Mutating a helical minibinder against a tetratricopeptide repeat protein

The target was a tetratricopeptide repeat protein from Gammaproteobacteria, possibly a single domain of it.

Target sequence: MKIKPDDCEALTYKADAVLEINEPQWAANLCQQALELDPDNGHAFYQLACAYTALQQYEEALSYLSNAIAKSDSYRDEATKDDALKALRTHPSFEEMIKNTLEDL

Starting minibinder, 87 residues: SERERYKEEFKKEYKLAIKYLKEAKKKGLDIEEVLIMLPYGVYFALKFNIDPDDVEEFLERIAEADPDLRRFSERLRRRFYILREER

This is the structural model for those sequences.
Amino acid sequence: MKIKPDDCEALTYKADAVLEINEPQWAANLCQQALELDPDNGHAFYQLACAYTALQQYEEALSYLSNAIAKSDSYRDEATKDDALKALRTHPSFEEMIKNTLEDL
Amino acid sequence: SERERYKEEFKKEYKLAIKYLKEAKKKGLDIEEVLIMLPYGVYFALKFNIDPDDVEEFLERIAEADPDLRRFSERLRRRFYILREER
Repeated sequence: MKIKPDDCEALTYKADAVLEINEPQWAANLCQQALELDPDNGHAFYQLACAYTALQQYEEALSYLSNAIAKSDSYRDEATKDDALKALRTHPSFEEMIKNTLEDL
Repeated sequence: SERERYKEEFKKEYKLAIKYLKEAKKKGLDIEEVLIMLPYGVYFALKFNIDPDDVEEFLERIAEADPDLRRFSERLRRRFYILREER
């Protein structure tokens, strides 16, 4: 495969599999490395929201989800469907964050 | 053509990934390394603009090979279309 595993996007895709095997701290580390390479990467922000939800760090997860939605509004709807964010949807601040986050221009 | 070459490479890689998934399940082996290959298939499809119909076939093959991965496959499907819009 001609995809380099160390590039920003490869790190965020590896995080999908790492979350599936229930290694959320590893997934968070991968996505933080991805943000060092591309600080505006919406996929990395979304994966961090998933990882921090699994770590039960809901305030951090909400902040990362807001950043993801700011980069692409499509993550707003995805957050209502994604099983990885199920616990986050029950957080008192979730509804307000979803309603108030604006997509960047 | 270059587009046809990438389509053939994608199909080769997903067949290999599906083969490894089936073998690991048959032998009762840990599927962690194979799981990493699956999102990379989606990343390859995004990077090289693979026809969505071919990506849909790949994702269905994952769920057929291991029904416990159907939720994961559907999550990858939604992610593919989100990231496709960003590109």

The site on the target was mostly helical and rich in acids. Tyr13, Ala17, Ile21, His43 and Tyr75 offered surfaces for packing, among the negative charges of Asp16, Glu20, Glu78, Asp82 and Asp83. The binder met this site mainly with its second and fourth helices. All structures and binding effects described here came from computation rather than experiment.

The first design carried K19E and I36F. The binder's Lys19, in helix 1, had no lasting contact with the target, while Ile36, in helix 2, lay against target Lys14 and Ala17. The pair was predicted to strengthen binding, and this became the working design. Phe36 kept the old contacts and also reached target Val18, Ile21 and Trp26, whereas Glu19 stayed off the interface. Binder Leu35 gained contact with target Glu20, though binder Tyr40 and Phe72 left target Ala10 and Ala17, respectively. The larger ring may have covered a hydrophobic patch more fully, but neither mutation was tested alone.

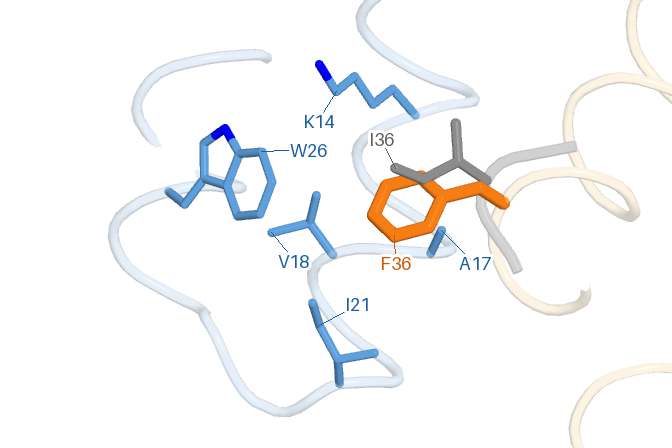
I36F beside target Lys14, Ala17, Val18, Ile21 and Trp26, with the old side chain gray, the new one orange and target residues blue. In every panel, a dashed line is a polar contact in that particular model; some don't hold up in repeat predictions, and the text doesn't count them.

Next came F72L and R79H, both in helix 4. Phe72 rested on target Asp16 and Glu20. Arg79 formed salt bridges with target Asp16 and Asp82, hydrogen-bonded to His43 and Gln47, and leaned on His43 and Tyr46. The mutations were predicted to weaken binding greatly and were dropped. No reliable bound arrangement emerged, so there were no new contacts to interpret.

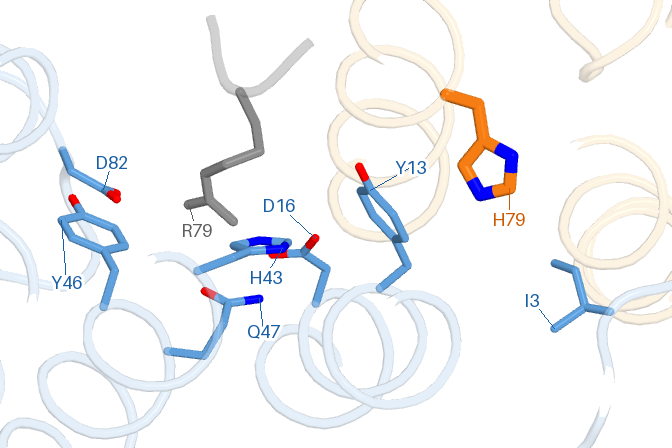
R79H laid onto the earlier design's pose, near target Asp16, His43, Gln47 and Asp82.

Another design paired R79H with E86Q, changing both the salt-bridging arginine and a helix 4 glutamate that touched target Ser72. Predicted binding weakened sharply, and the binder could not be placed with confidence. Either mutation could have been responsible.

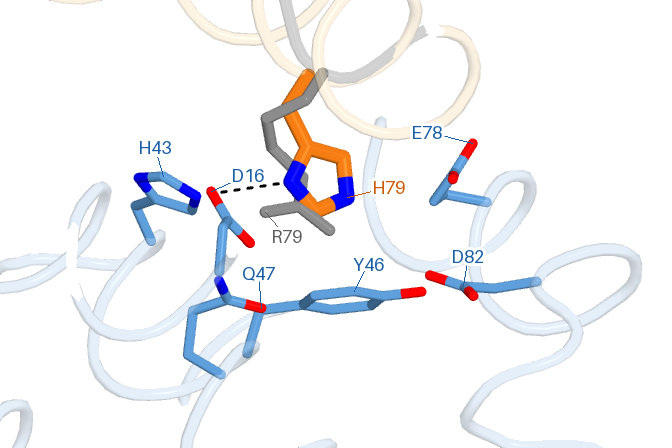
R79H among target Asp16, His43, Tyr46, Gln47, Glu78 and Asp82.

R79H was then made alone, replacing the side chain that bridged target Asp16 and Asp82. This was enough to weaken predicted binding severely, again without a trustworthy pose. Histidine is shorter than arginine and mostly neutral, so in this version of the binder it probably could not replace those salt bridges.

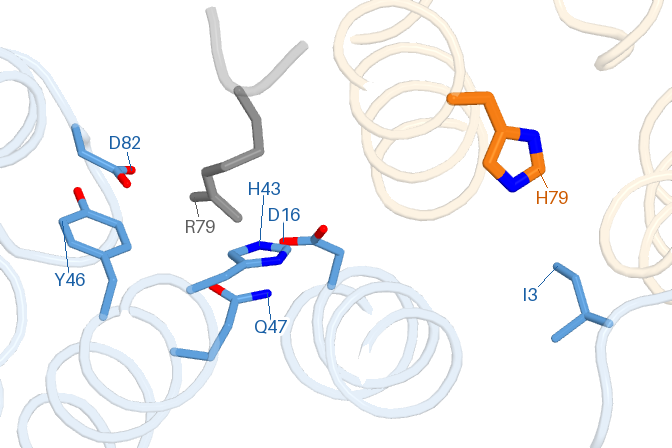
R79H overlaid on the earlier pose, with target Asp16, His43, Tyr46 and Asp82.

The following design combined R79H with F48Y, at a helix 2 phenylalanine that only grazed target Met1. It was predicted to weaken binding heavily, and its placement was uncertain. An extra hydroxyl at the rim apparently could not make up for the change at position 79.

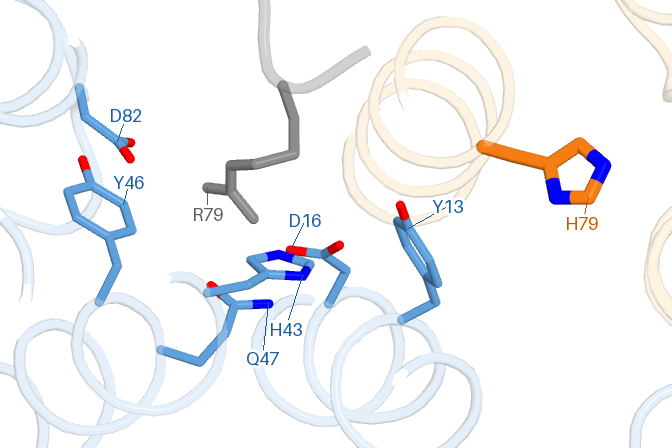
R79H superimposed on the earlier pose, beside target Tyr13, Asp16, His43 and Asp82.

R79H was also tried with L83N. The binder's Leu83, a helical turn beyond Arg79, sat against target Tyr13 and His43. The prediction was for much weaker binding, with no dependable model of the complex. Because R79H alone had done the same, this said little about the asparagine.

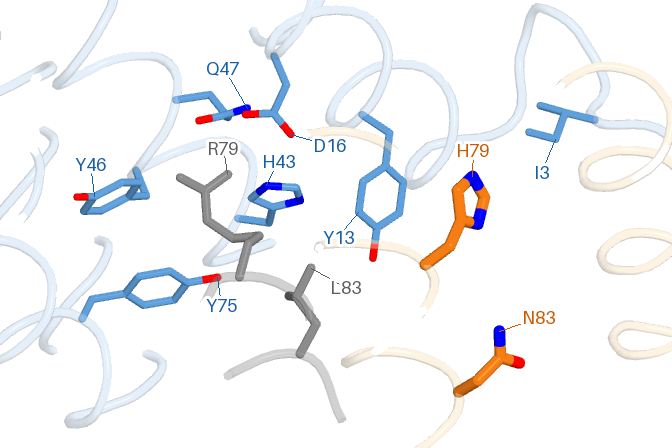
R79H and L83N laid onto the earlier pose, near target Tyr13, Asp16, His43 and Tyr75.

F72L and E86Q were then combined, altering the ring over target Asp16 and Glu20 and the glutamate beside target Ser72. Together they were predicted to weaken binding greatly. No clear pose was found, so keeping the binder's Arg79 was evidently not sufficient.

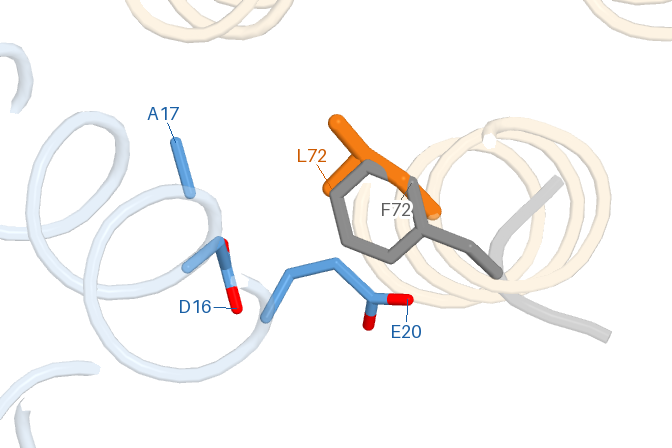
F72L beside target Asp16, Ala17 and Glu20.

A further design carried only F72L, at that same contact with target Asp16 and Glu20. Predicted binding again weakened steeply, and the complex was unresolved. A flat phenyl ring can cover more of a helix surface than leucine, and that coverage may have helped seat helix 4.

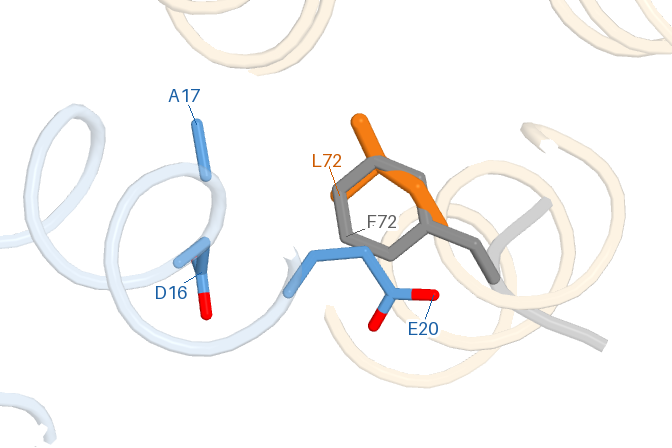
The F72L position facing target Asp16, Ala17 and Glu20.

In helix 2, L35A shortened the leucine that had come to rest on target Glu20. It was predicted to weaken binding by a wide margin and was not kept. With no reliable pose the reason stayed tentative, but alanine was probably too short to reach the nonpolar stem of that glutamate.

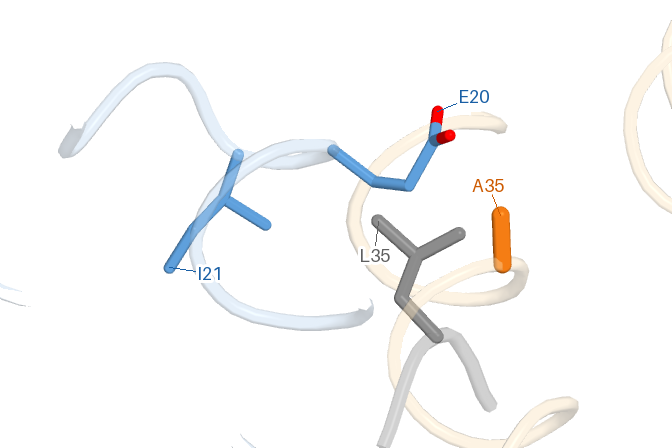
L35A next to target Glu20 and Ile21.

The next design joined F72L to L83N, changing the binder's contacts with target Asp16 and Glu20 and with target Tyr13 and His43. Modelled binding weakened drastically, and no arrangement was convincing. F72L could have accounted for this by itself.

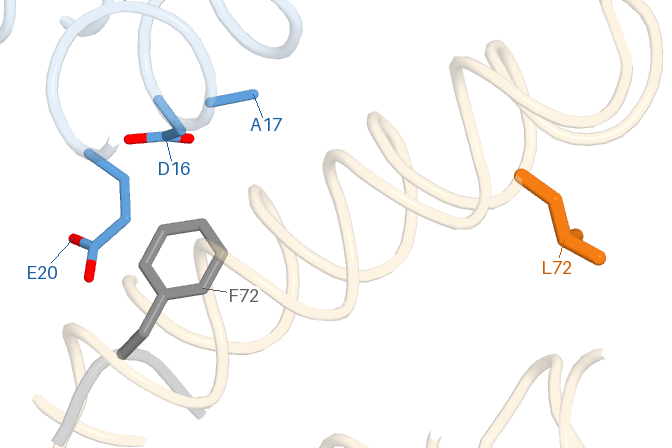
F72L overlaid on the earlier pose, with target Asp16, Ala17 and Glu20.

L83N alone put a polar amide where leucine had met target Tyr13 and His43. The mutation was predicted to weaken binding greatly, leaving the pose in doubt. Burying an amide is costly unless it finds well-placed hydrogen-bond partners, and in this setting it may have found none.

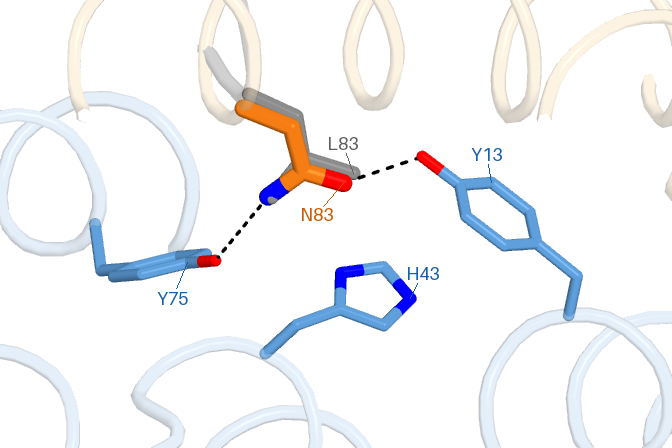
L83N near target Tyr13, His43 and Tyr75.

L83N was then paired with P39A, at a helix 2 proline that pressed against target Tyr13, Asp16 and Ala17. This combination was predicted to strengthen binding, and both mutations entered the working design. Ala39 only brushed target Tyr13 and Ala17, but Asn83 kept the leucine's contacts and hydrogen-bonded to target Tyr13, His43 and Tyr75. Target Tyr13 also gained contact with binder Leu76 and a backbone hydrogen bond with binder Arg79, which lost its hydrogen bonds to target His43 and Gln47. Binder Phe72 returned to target Ala17.

Only P39A separated this design from the previous one, so it made the difference when Asn83 was present. Proline distorts helices, and removing it may have let the binder settle around target Tyr13 so that the amide found partners. P39A was never tested alone.

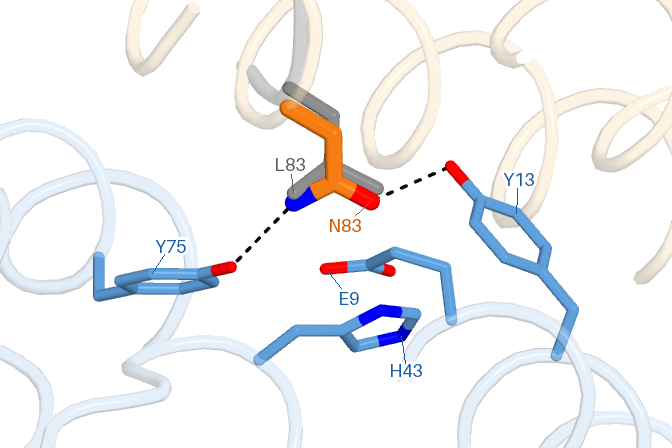
L83N among target Glu9, Tyr13, His43 and Tyr75.

On this new background, R79H was made again. Arg79 now formed salt bridges with target Asp16, Glu78 and Asp82 and touched Tyr13, His43 and Tyr46. This time the mutation was predicted to strengthen binding, and it was carried forward. His79 gave up the salt bridges but kept the packing and the backbone bond, and it hydrogen-bonded to target Asp16, His43 and Glu78. Binder Phe80 added a backbone hydrogen bond with target Tyr13, and binder Leu46 reached target Glu9. P39A and L83N had apparently reshaped the fit to suit a compact polar ring, a reminder that a mutation's effect depends on the sequence around it.

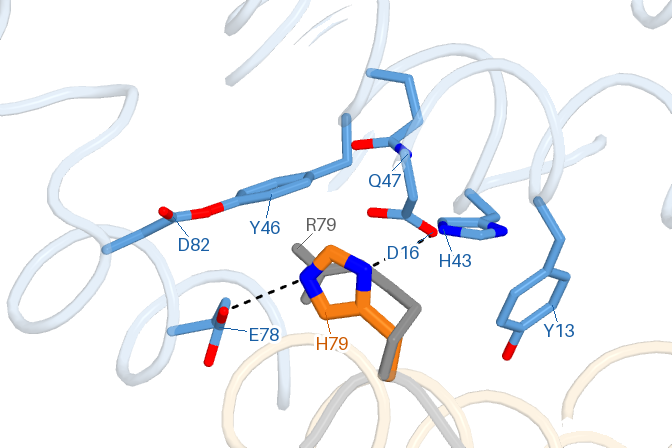
R79H surrounded by target Tyr13, Asp16, His43, Tyr46, Glu78 and Asp82.

R75N and E86Y followed, both in helix 4. Arg75 made salt bridges with target Asp16 and Asp82 and a hydrogen bond to Gln47, while Glu86 touched and hydrogen-bonded to target Ser72. The design was predicted to weaken binding severely and was set aside. Tyr86 retained the hydrogen bond, but Asn75 scarcely reached target Asp16. Losing a long, positive side chain between the target's acids seemed the likelier cause, although the mutations were not separated.

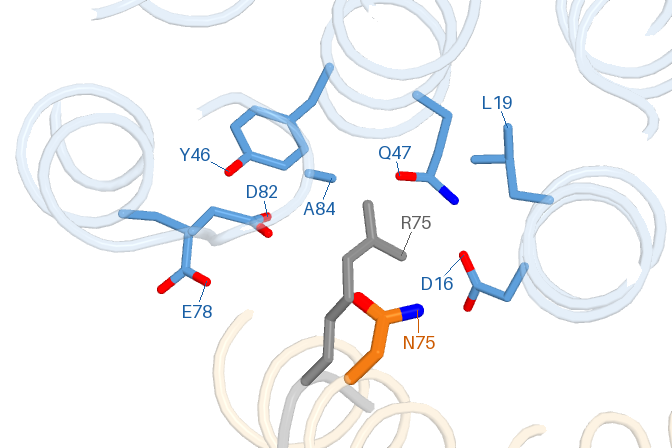
R75N with target Asp16, Tyr46, Gln47, Glu78 and Asp82.

Another helix 4 design carried L69M and N83V. Leu69 had no persistent target contact, whereas Asn83 hydrogen-bonded to target Tyr13, His43 and Tyr75. Predicted binding weakened, so the working design stood. Met69 remained off the interface. Val83 still touched target Tyr13 and His43, but its side chain could not form hydrogen bonds, and binder His79 lost its bond to target Asp16. The loss of this polar network plausibly explained the result, though L69M may have contributed.

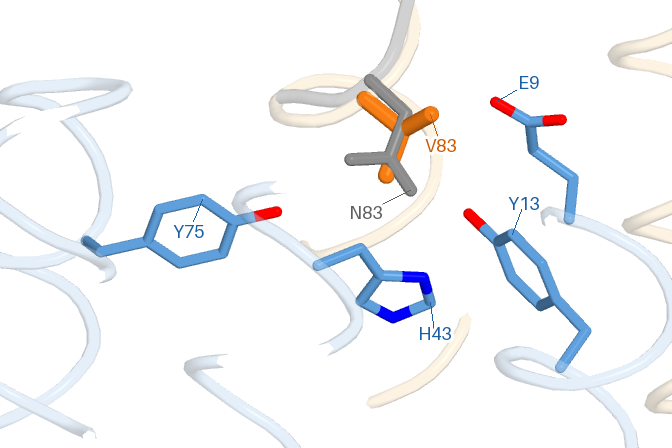
N83V facing target Glu9, Tyr13, His43 and Tyr75.

R71G and I82Q changed a helix 4 arginine that formed a salt bridge with target Asp83 and an isoleucine nestled against target Ser74, Tyr75 and Glu78. A large weakening of binding was predicted, and neither was kept. Gly71 made no stable contact. Gln82 hydrogen-bonded to target Ser74 and still touched Tyr75, but left Glu78. Binder Arg75 also traded its salt bridge with target Asp16 for one with Glu20. Lost charge, reduced packing and glycine's tendency to loosen helices could all have played a part.

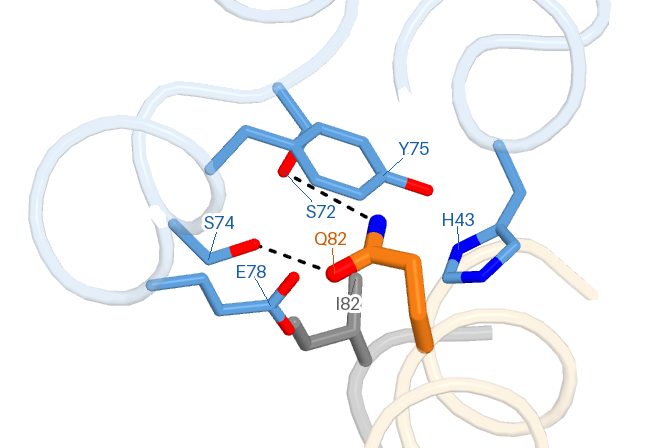
I82Q near target His43, Ser72, Ser74, Tyr75 and Glu78.

In helix 2, Y43L replaced a tyrosine that hydrogen-bonded to target Asp7 and lay across Asp7, Glu9, Ala10 and Tyr13. Predicted binding was essentially unchanged, and the working design kept its tyrosine. Leu43 lost target Asp7 but held the other contacts and added Ile3. The hydrogen bond therefore seemed dispensable, perhaps because new packing offset it.

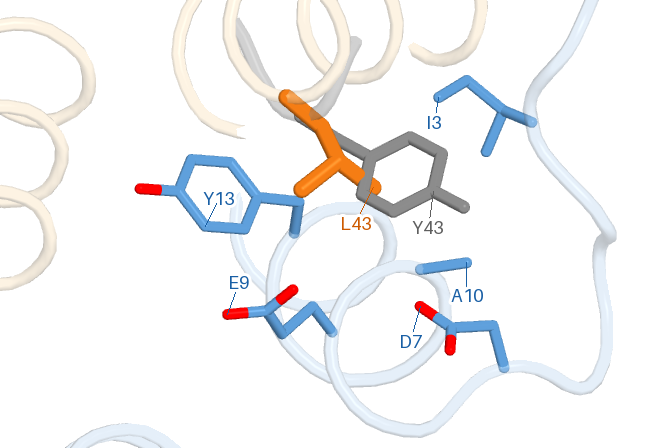
Y43L beside target Ile3, Asp7, Glu9, Ala10 and Tyr13.

R78L replaced a helix 4 arginine that lay along target Glu78 and formed a salt bridge with it. The mutation was predicted to weaken binding greatly and was discarded. Leu78 touched target Tyr75 and Glu78 but offered no charge, and binder Arg75 lost its salt bridge to target Asp16 and its hydrogen bond to Gln47. Nonpolar contact was apparently a poor substitute for charge pairing on this acidic stretch.

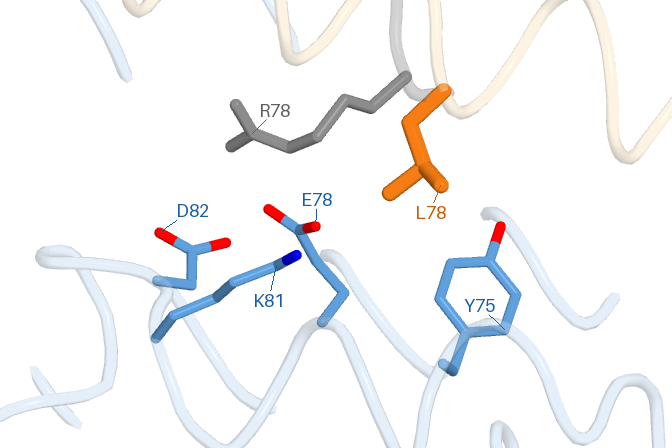
R78L next to target Tyr75, Glu78, Lys81 and Asp82.

The best design overall carried K19E, I36F, P39A, R79H and L83N, which together were predicted to strengthen binding greatly over the start.

Final sequence: SERERYKEEFKKEYKLAIEYLKEAKKKGLDIEEVLFMLAYGVYFALKFNIDPDDVEEFLERIAEADPDLRRFSERLRRHFYINREER

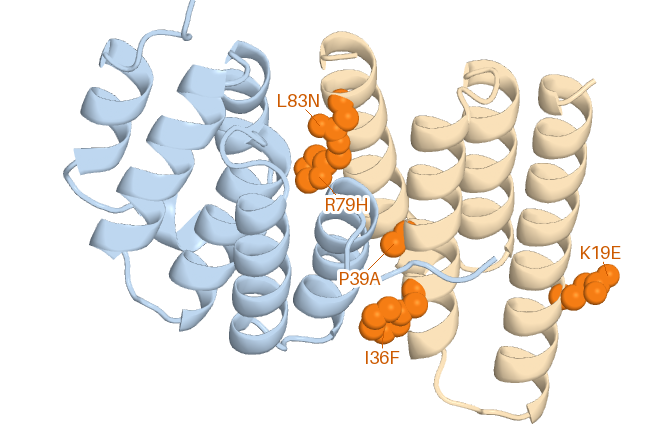
The whole final complex, with the target pale blue, the binder pale orange and the side chains that differ from the start as orange spheres.

Against this target, the predictions favored a binder that answered the acids with long, positive side chains on helix 4. The clearest case was Arg78, opposite target Glu78. Arg75, between target Asp16 and Asp82, and Arg71, at target Asp83, were supported only by paired mutations. The predictions also favored sizeable nonpolar groups along the target helix bearing Ala17 and Glu20: leucine at binder position 35, phenylalanine at 72, and probably phenylalanine at 36. Binder position 82 appeared to suit isoleucine, while 43 accepted tyrosine or leucine.

Around target Tyr13 and His43, the favored arrangement was a compact hydrogen-bonding pair on the binder, His79 and Asn83, accompanied by Ala39. The changes to avoid, by these predictions, were introducing either polar residue while Pro39 remained, trimming Leu35 or Phe72, and removing the charge at binder position 78 and probably at 71 and 75.